A nanobody against the 14 kDa subunit of replication protein A

Target, the replication protein A 14 kDa subunit from Heteroscleromorpha (possibly a single domain of it): MDGPKTRVNFSMLPKHAGQYVCVVGKNLGVGPGGMTLSLETSDQQKMTAHFSKPQKDPLSAYVELVGKVGPDLSLQVERAVSFGSEFDLDAYNEVVQLSAQLPAIFPSSSY

Starting nanobody (VHH): EVQLVESGGGLVQAGGSLRLSCVASGITVELAAMAWYRQPPGNERDWVATIYGDFIKYADSVKGRFTVSRDNAKNTLYLQMNSLEPEDTATYYCWDVNNDIWGQGTLVTVSS

Predicted starting complex, target first:
């Protein structure tokens, strides 16, 4: 099912519970068995991302995660993409905040 | 360092009530995303409830019987459990969603 995914930071997750979202953040490390990832969001919060299979390939320092927001405000990841060793999370957070205030101008990203 | 200590568990008869406490240090409970989980004997941990700001959500199995709340002056998270049933028997844990920190748990046993 193709469709735009809303780009969010941590503070926006409650409004998207049960929905698919796109989160970009800093990779803080993969948990035991490769089943989780700790992520620092663009609004400087930490969150847990869950994979359906062990994550075997190394992810870069910055990543994009697409997944479904869980009721515990974790993310059930469908897709993870490496964004490399440098990324401007502050600028990203400003765009995310503006898109939440002005949804008619900032349509959801398809990826 | 974040630490979470649960208390208030014990033995209660079916239909009874208990209030669990989770005292936190190293975080401010008012500002944190916090959750309750439970682990029945011999089973996996199950999600029970989440609180973050005005966001509060419950598992279907406890909705209407359990209430999560905070006392910000005591930096404490609560789980009020009413109309308890034997299937509510479990070790209950609080979880700091942001830092992925768990408490040690408090055992609740509901007898029939």
């Amino acid at each position: 099912m193709d469709g735009p995914k809303t780009r969010v930071n941590f503070s926006m997750l409650p409004k998207h519970a049960g929905q698919y979202v796109c989160v970009v953040g800093k990779n803080l490390g993969v948990g035991p068995g490769g089943m989780t990832l700790s992520l620092e969001t663009s609004d400087q919060q930490k969150m847990t991302a869950h994979f359906s299979k062990p994550q075997k390939d190394p992810l870069s320092a910055y990543v994009e995660l697409v997944g479904k927001v869980g009721p515990d405000l974790s993310l059930q990841v469908e897709r993870a993409v490496s964004f490399g060793s440098e990324f401007d999370l502050d600028a990203y957070n400003e765009v995310v905040q503006l898109s939440a205030q002005l949804p008619a101008i900032f349509p959801s990203s398809s990826y | 360092e974040v630490q979470l200590v649960e208390s208030g568990g014990g033995l209660v008869q079916a239909g009874g009530s208990l209030r669990l406490s989770c005292v936190a240090s190293g975080i401010t409970v008012e500002l944190a995303a916090m959750a309750w989980y439970r682990q029945p004997p011999g089973n996996e941990r199950d999600w029970v409830a989440t609180i973050y700001g005005d966001f509060i959500k419950y598992a279907d199995s406890v909705k209407g019987r359990f209430t999560v709340s905070r006392d910000n002056a005591k930096n404490t998270l609560y789980l009020q459990m009413n109309s308890l049933e034997p299937e509510d028997t479990a070790t209950y844990y609080c979880w700091d969603v942001n830092n992925d920190i768990w408490g040690q748990g408090t055992l609740v046993t509901v007898s029939s």

The site combines a hydrophobic patch (target F10, P14, A17 and L73), a loop bearing P71 and D72, and a more polar strand around K46 and T48. Binder A33 in CDR1 and Y52 and F55 in CDR2 cover the patch. Binder Y37, W47, T50, K57 and W95 surround the loop, and N98 in CDR3 reaches the strand. Numbering is sequential along each chain and follows no antibody scheme. Every structure and outcome here is predicted by computation, and none is measured.

Round 1 makes D100N, which outperforms the starting design in silico by a wide margin. This CDR3 residue only grazes target T48, both before and after, so the contacts do not explain the gain. Removing a negative charge at the rim of the interface may contribute. The variant becomes the working design.

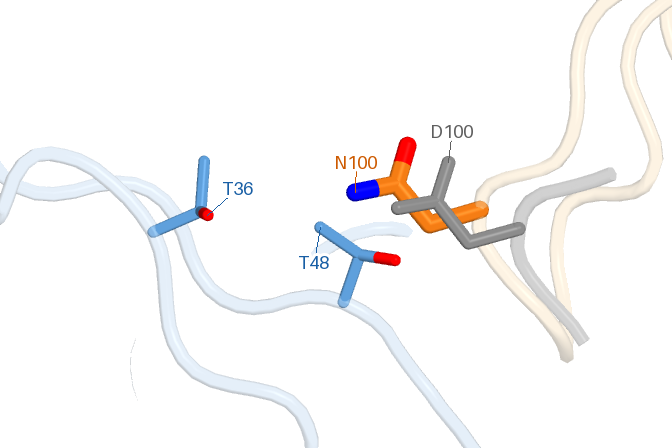
D100N beside target T36 and T48, with the old side chain in gray, the new one in orange and target residues in blue. Here and below, any dashes link polar atoms that lie close in one sampled model; a bond that most other predictions lack is treated as absent in the text.

Round 2 tries N100L, and the calculation disfavors it. Where asparagine brushes target T48, leucine lies against K46 and M47. Binder V97 and N98 pick up contact with target F10, and binder F55 with P71. However, binder W95 leaves target D72, V97 leaves L73, and N98 loses its hydrogen bond to the K46 backbone. The added packing apparently fails to repay what it displaces, and N100 stays.

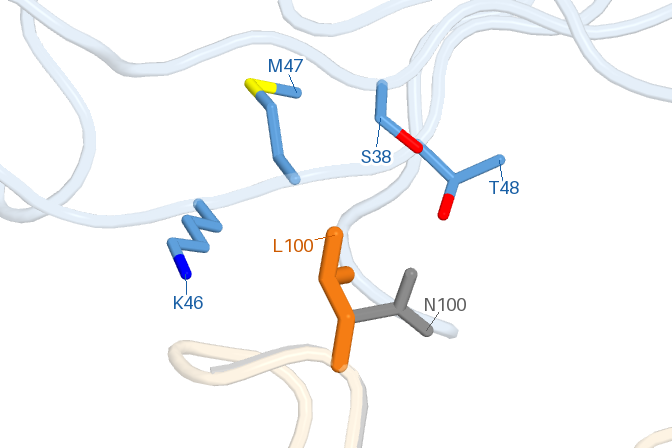
N100L with target S38, K46, M47 and T48, the old binder laid onto the new pose.

In round 3, N99L underperforms the working design badly in silico. The CDR3 asparagine makes only glancing contact with target K46, yet with leucine the nanobody cannot be placed reliably on the target. So small a contact hardly accounts for the loss, which suggests that N99 helps shape its own loop. The substitution is dropped.

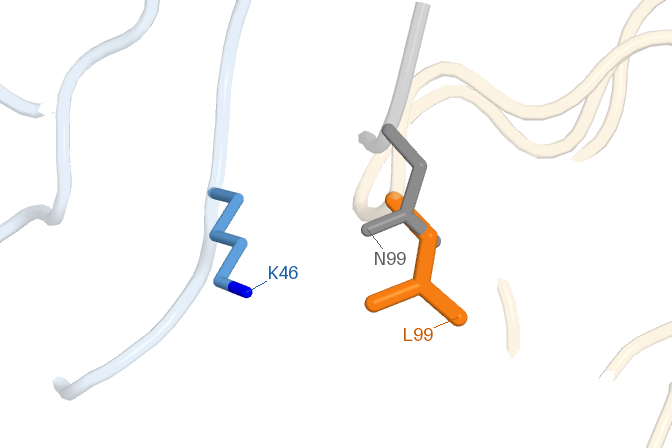
N99L beside target K46.

Round 4 tests F55L, which is strongly disfavored by the calculation. In CDR2, the phenylalanine spreads across target P14, A17 and L73, whereas the leucine variant has no dependable binding geometry. Leucine is also hydrophobic, so the patch probably calls for the reach and flat face of the ring. F55 is retained.

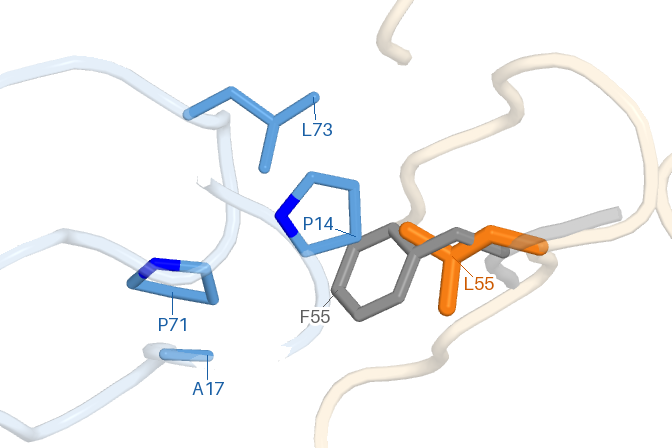
F55L with target P14, A17, P71 and L73.

Round 5 brings A33Q, and it falls far behind the working design in silico. The alanine methyl in CDR1 rests against target F10, and with glutamine the predicted complex becomes uncertain. A likely reason is that a longer, polar side chain has no room against that aromatic ring. Alanine stays.

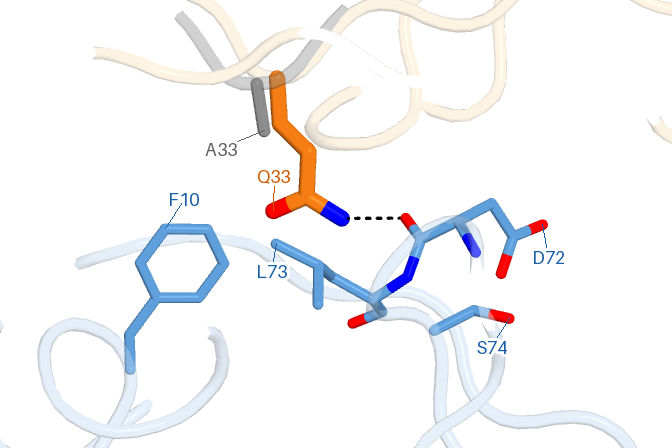
A33Q with target F10, D72, L73 and S74.

Round 6 tries K57L, and the calculation favors it. Both side chains at this CDR2 position lean on target P71, so the partner is unchanged. Proline offers a nonpolar ring, and leucine can plausibly cover it without bringing a charge to the interface. The working design is now K57L+D100N.

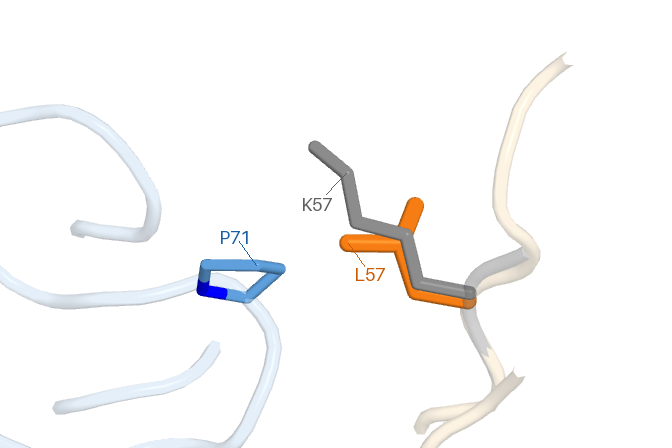
K57L beside target P71.

In round 7, N99A is heavily disfavored by the calculation. The light touch of asparagine on target K46 gives way to no consistent contact. Nearby, binder W95 loses its packing against target T48, and binder N98 its packing against K46. These losses at a distance fit the idea that N99 holds its CDR3 neighbors in place, and it is kept.

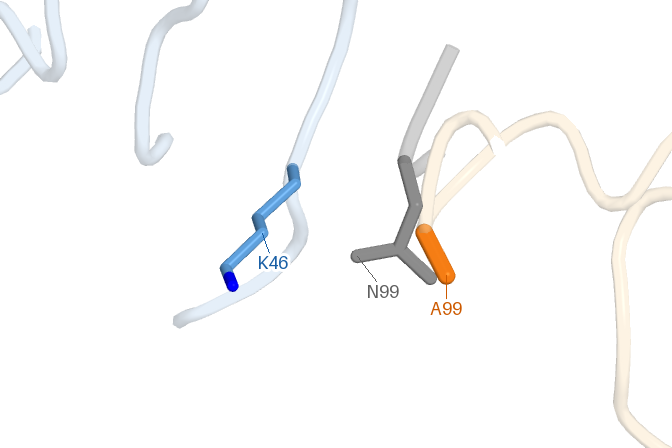
N99A beside target K46.

Round 8 makes the reversion N100D, which runs about level with the working design in silico. Asparagine skims target T36 and T48, and aspartate skims only T48. The large difference of round 1 does not reappear with L57 present, so the value of N100 seems to depend on the rest of the binder, in a way these faint contacts leave unexplained. The working design keeps N100.

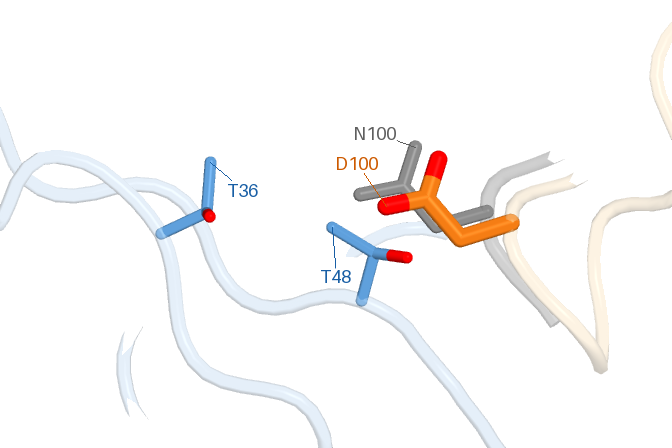
N100D with target T36 and T48.

Round 9 tests N98E, and the calculation disfavors it by a large margin. The CDR3 asparagine sits against target K46 and hydrogen-bonds to its backbone, while the glutamate variant yields no trustworthy placement. Glutamate adds a charge and cannot donate a hydrogen bond as an amide does, and either could be the cause. A nearby target lysine is evidently no guarantee that an acid will suit. The substitution is set aside.

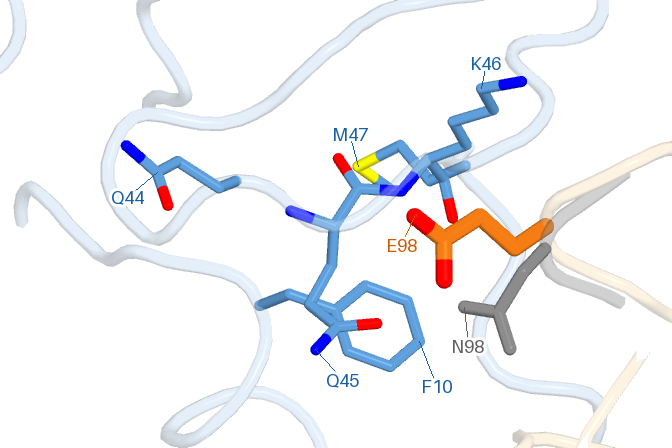
N98E laid onto the earlier design's pose, with target F10, Q44, Q45, K46 and M47.

Round 10 introduces N99G, which underperforms in silico. Glycine has no lasting contact to replace the slight one with target K46, and binder W95 again comes away from target T48. The setback is milder than with alanine or leucine. Glycine and asparagine both readily adopt backbone angles that are awkward for those residues, so a turn requirement could explain the pattern, with the amide adding something glycine lacks. N99 remains.

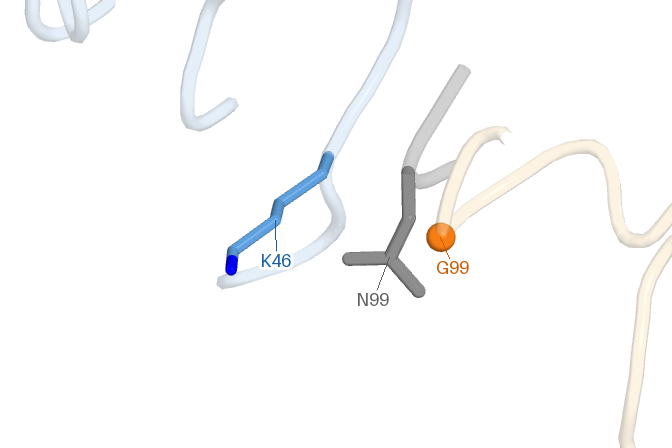
N99G beside target K46.

In round 11, A35R greatly underperforms the working design in silico. This CDR1 alanine only just reaches target D72, and with arginine the prediction settles on no reliable complex. A salt bridge to D72 might look possible, but binder Y37, T50 and W95 already gather around that acid, and arginine probably cannot fit among them. A35 is kept.

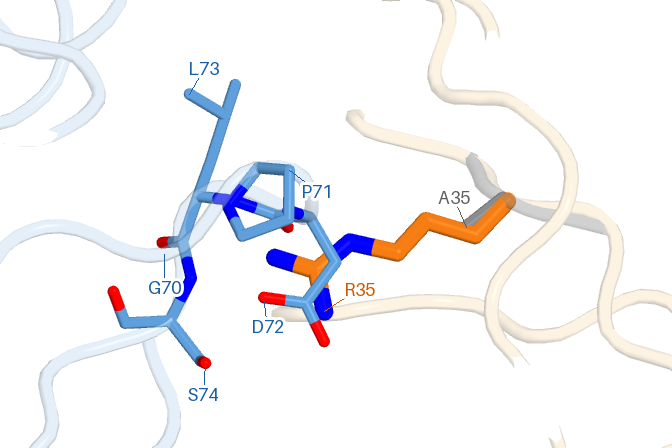
A35R laid onto the earlier design's pose, with target G70, P71, D72, L73 and S74.

Round 12 makes Y52N, which the calculation strongly disfavors. The CDR2 tyrosine covers target F10, P14 and L73 at the heart of the hydrophobic patch, and the variant's position on the target is left in doubt. A short polar amide presumably cannot replace that broad aromatic surface. Tyrosine stays.

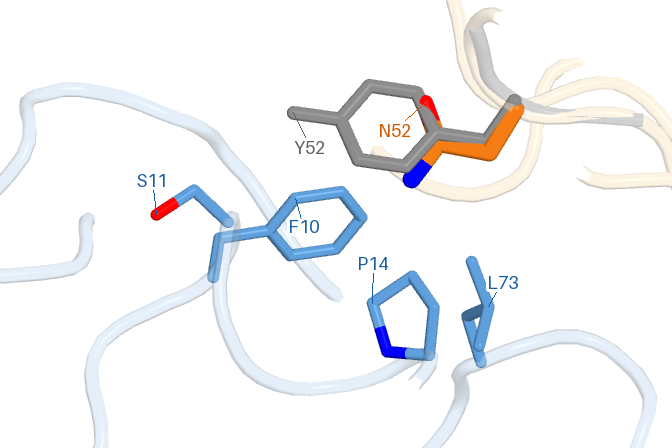
Y52N laid onto the earlier design's pose, with target F10, S11, P14 and L73.

Round 13 tries T50H, and it underperforms severely in silico. In CDR2, threonine hydrogen-bonds to the backbone of target P71 and nestles against D72 and L73. Histidine gives no convincing docked arrangement, likely because its ring is too bulky to make that close approach to the loop. The working design is unchanged.

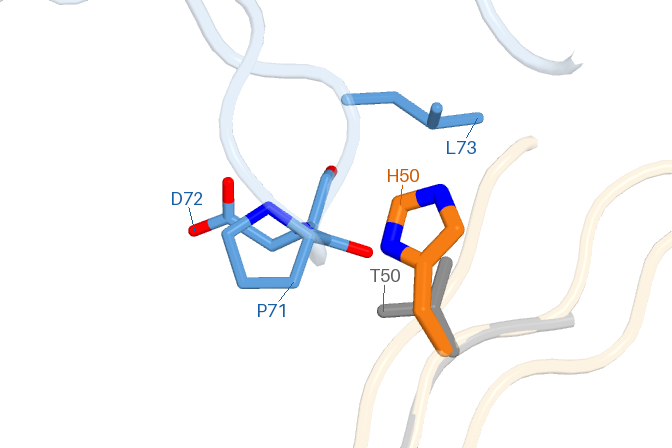
T50H laid onto the earlier design's pose, with target P71, D72 and L73.

In round 14, N98W is sharply disfavored by the calculation. The nanobody is modeled in a different pose, and in place of the asparagine's hold on target K46, tryptophan meets target R7, Y92, V95 and V96. These contacts lie outside the original site, which suggests that the indole is poorly accommodated beside the strand. It is not carried forward.

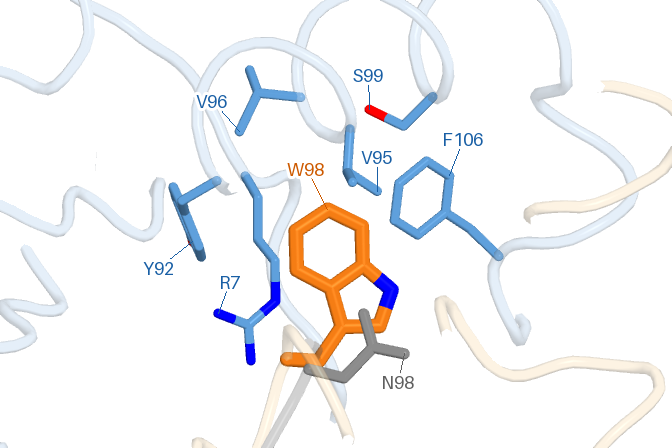
N98W with target R7, Y92, V95, V96, S99 and F106, the old binder laid onto the new pose.

Round 15 tests N98Q, which outperforms the working design in silico. Glutamine preserves the packing against target K46 and the hydrogen bond to its backbone, while adding a hydrogen bond to Q45 and contact with F10. Binder V97 trades target L73 for S74 and forms a backbone hydrogen bond to T48, and binder N100 settles against T48. The longer amide seems to extend the reach of asparagine while keeping its chemistry. Glutamate is nearly the same size, so its loss in round 9 probably reflects charge or the missing donor. Q98 joins the working design.

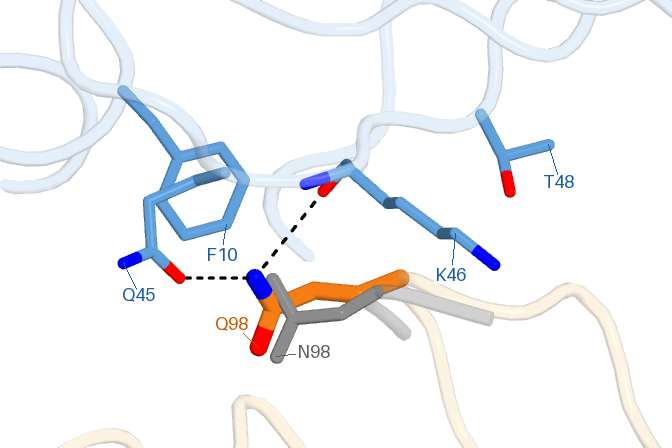
N98Q with target F10, Q45, K46 and T48.

Round 16 makes T50S, and the calculation has no clear preference. Serine keeps the hydrogen bond to the target P71 backbone but gives up threonine's packing against D72 and L73, and binder W47 also loses contact with D72. Read alongside T50H, this suggests that a small hydroxyl side chain matters more than the extra methyl. T50 is retained.

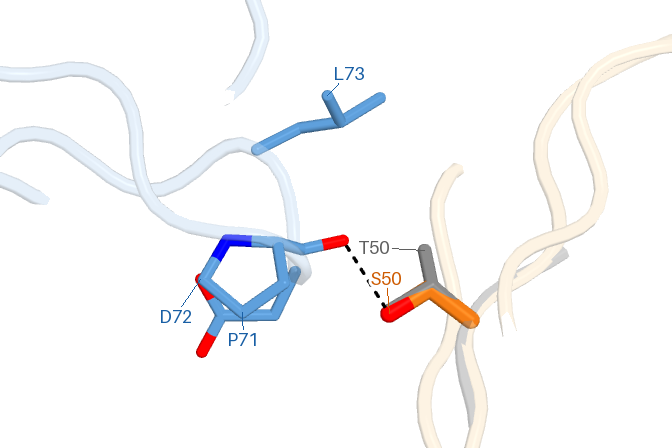
T50S with target P71, D72 and L73.

The best design overall is K57L+N98Q+D100N, which far outperforms the starting nanobody in silico and has a confidently predicted interface.

Final sequence: EVQLVESGGGLVQAGGSLRLSCVASGITVELAAMAWYRQPPGNERDWVATIYGDFILYADSVKGRFTVSRDNAKNTLYLQMNSLEPEDTATYYCWDVQNNIWGQGTLVTVSS

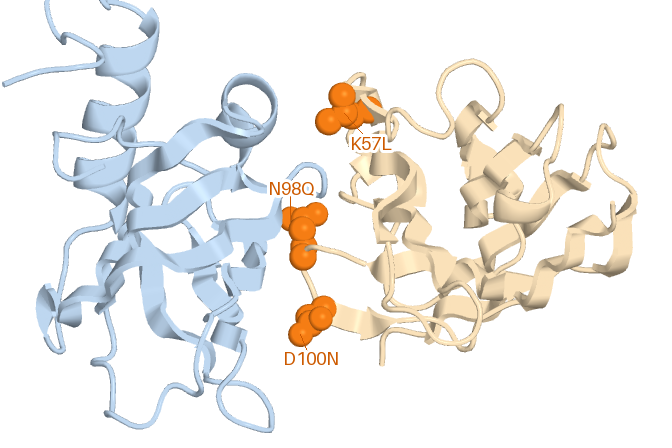
The whole final complex, with the target in pale blue, the binder in pale orange and the side chains that differ from the start as orange spheres.

Against the target's hydrophobic patch, the predictions favor aromatic rings at binder positions 52 and 55 and a small alanine at 33. Around target P71 and D72, they favor leucine over lysine at binder position 57 and a small hydroxyl, threonine or serine, at 50. Binder Y37 hydrogen-bonds to target D72, W47 lies against P71 and D72, and W95 and V97 bridge from D72 to the T48 strand, although substitutions at these positions are untested.

Along the strand, the predictions favor neutral amides in CDR3. Glutamine does best among the residues tried at binder position 98, and asparagine at 99, where it hydrogen-bonds to target K46 in the final model. Asparagine also suits position 100, though aspartate does about as well in the K57L background. The changes to avoid, as computed, are larger side chains in the close quarters of binder positions 33, 35 and 50, loss of the rings at 52 and 55, an acid or a bulky aromatic at 98, replacement of N99, and leucine at 100.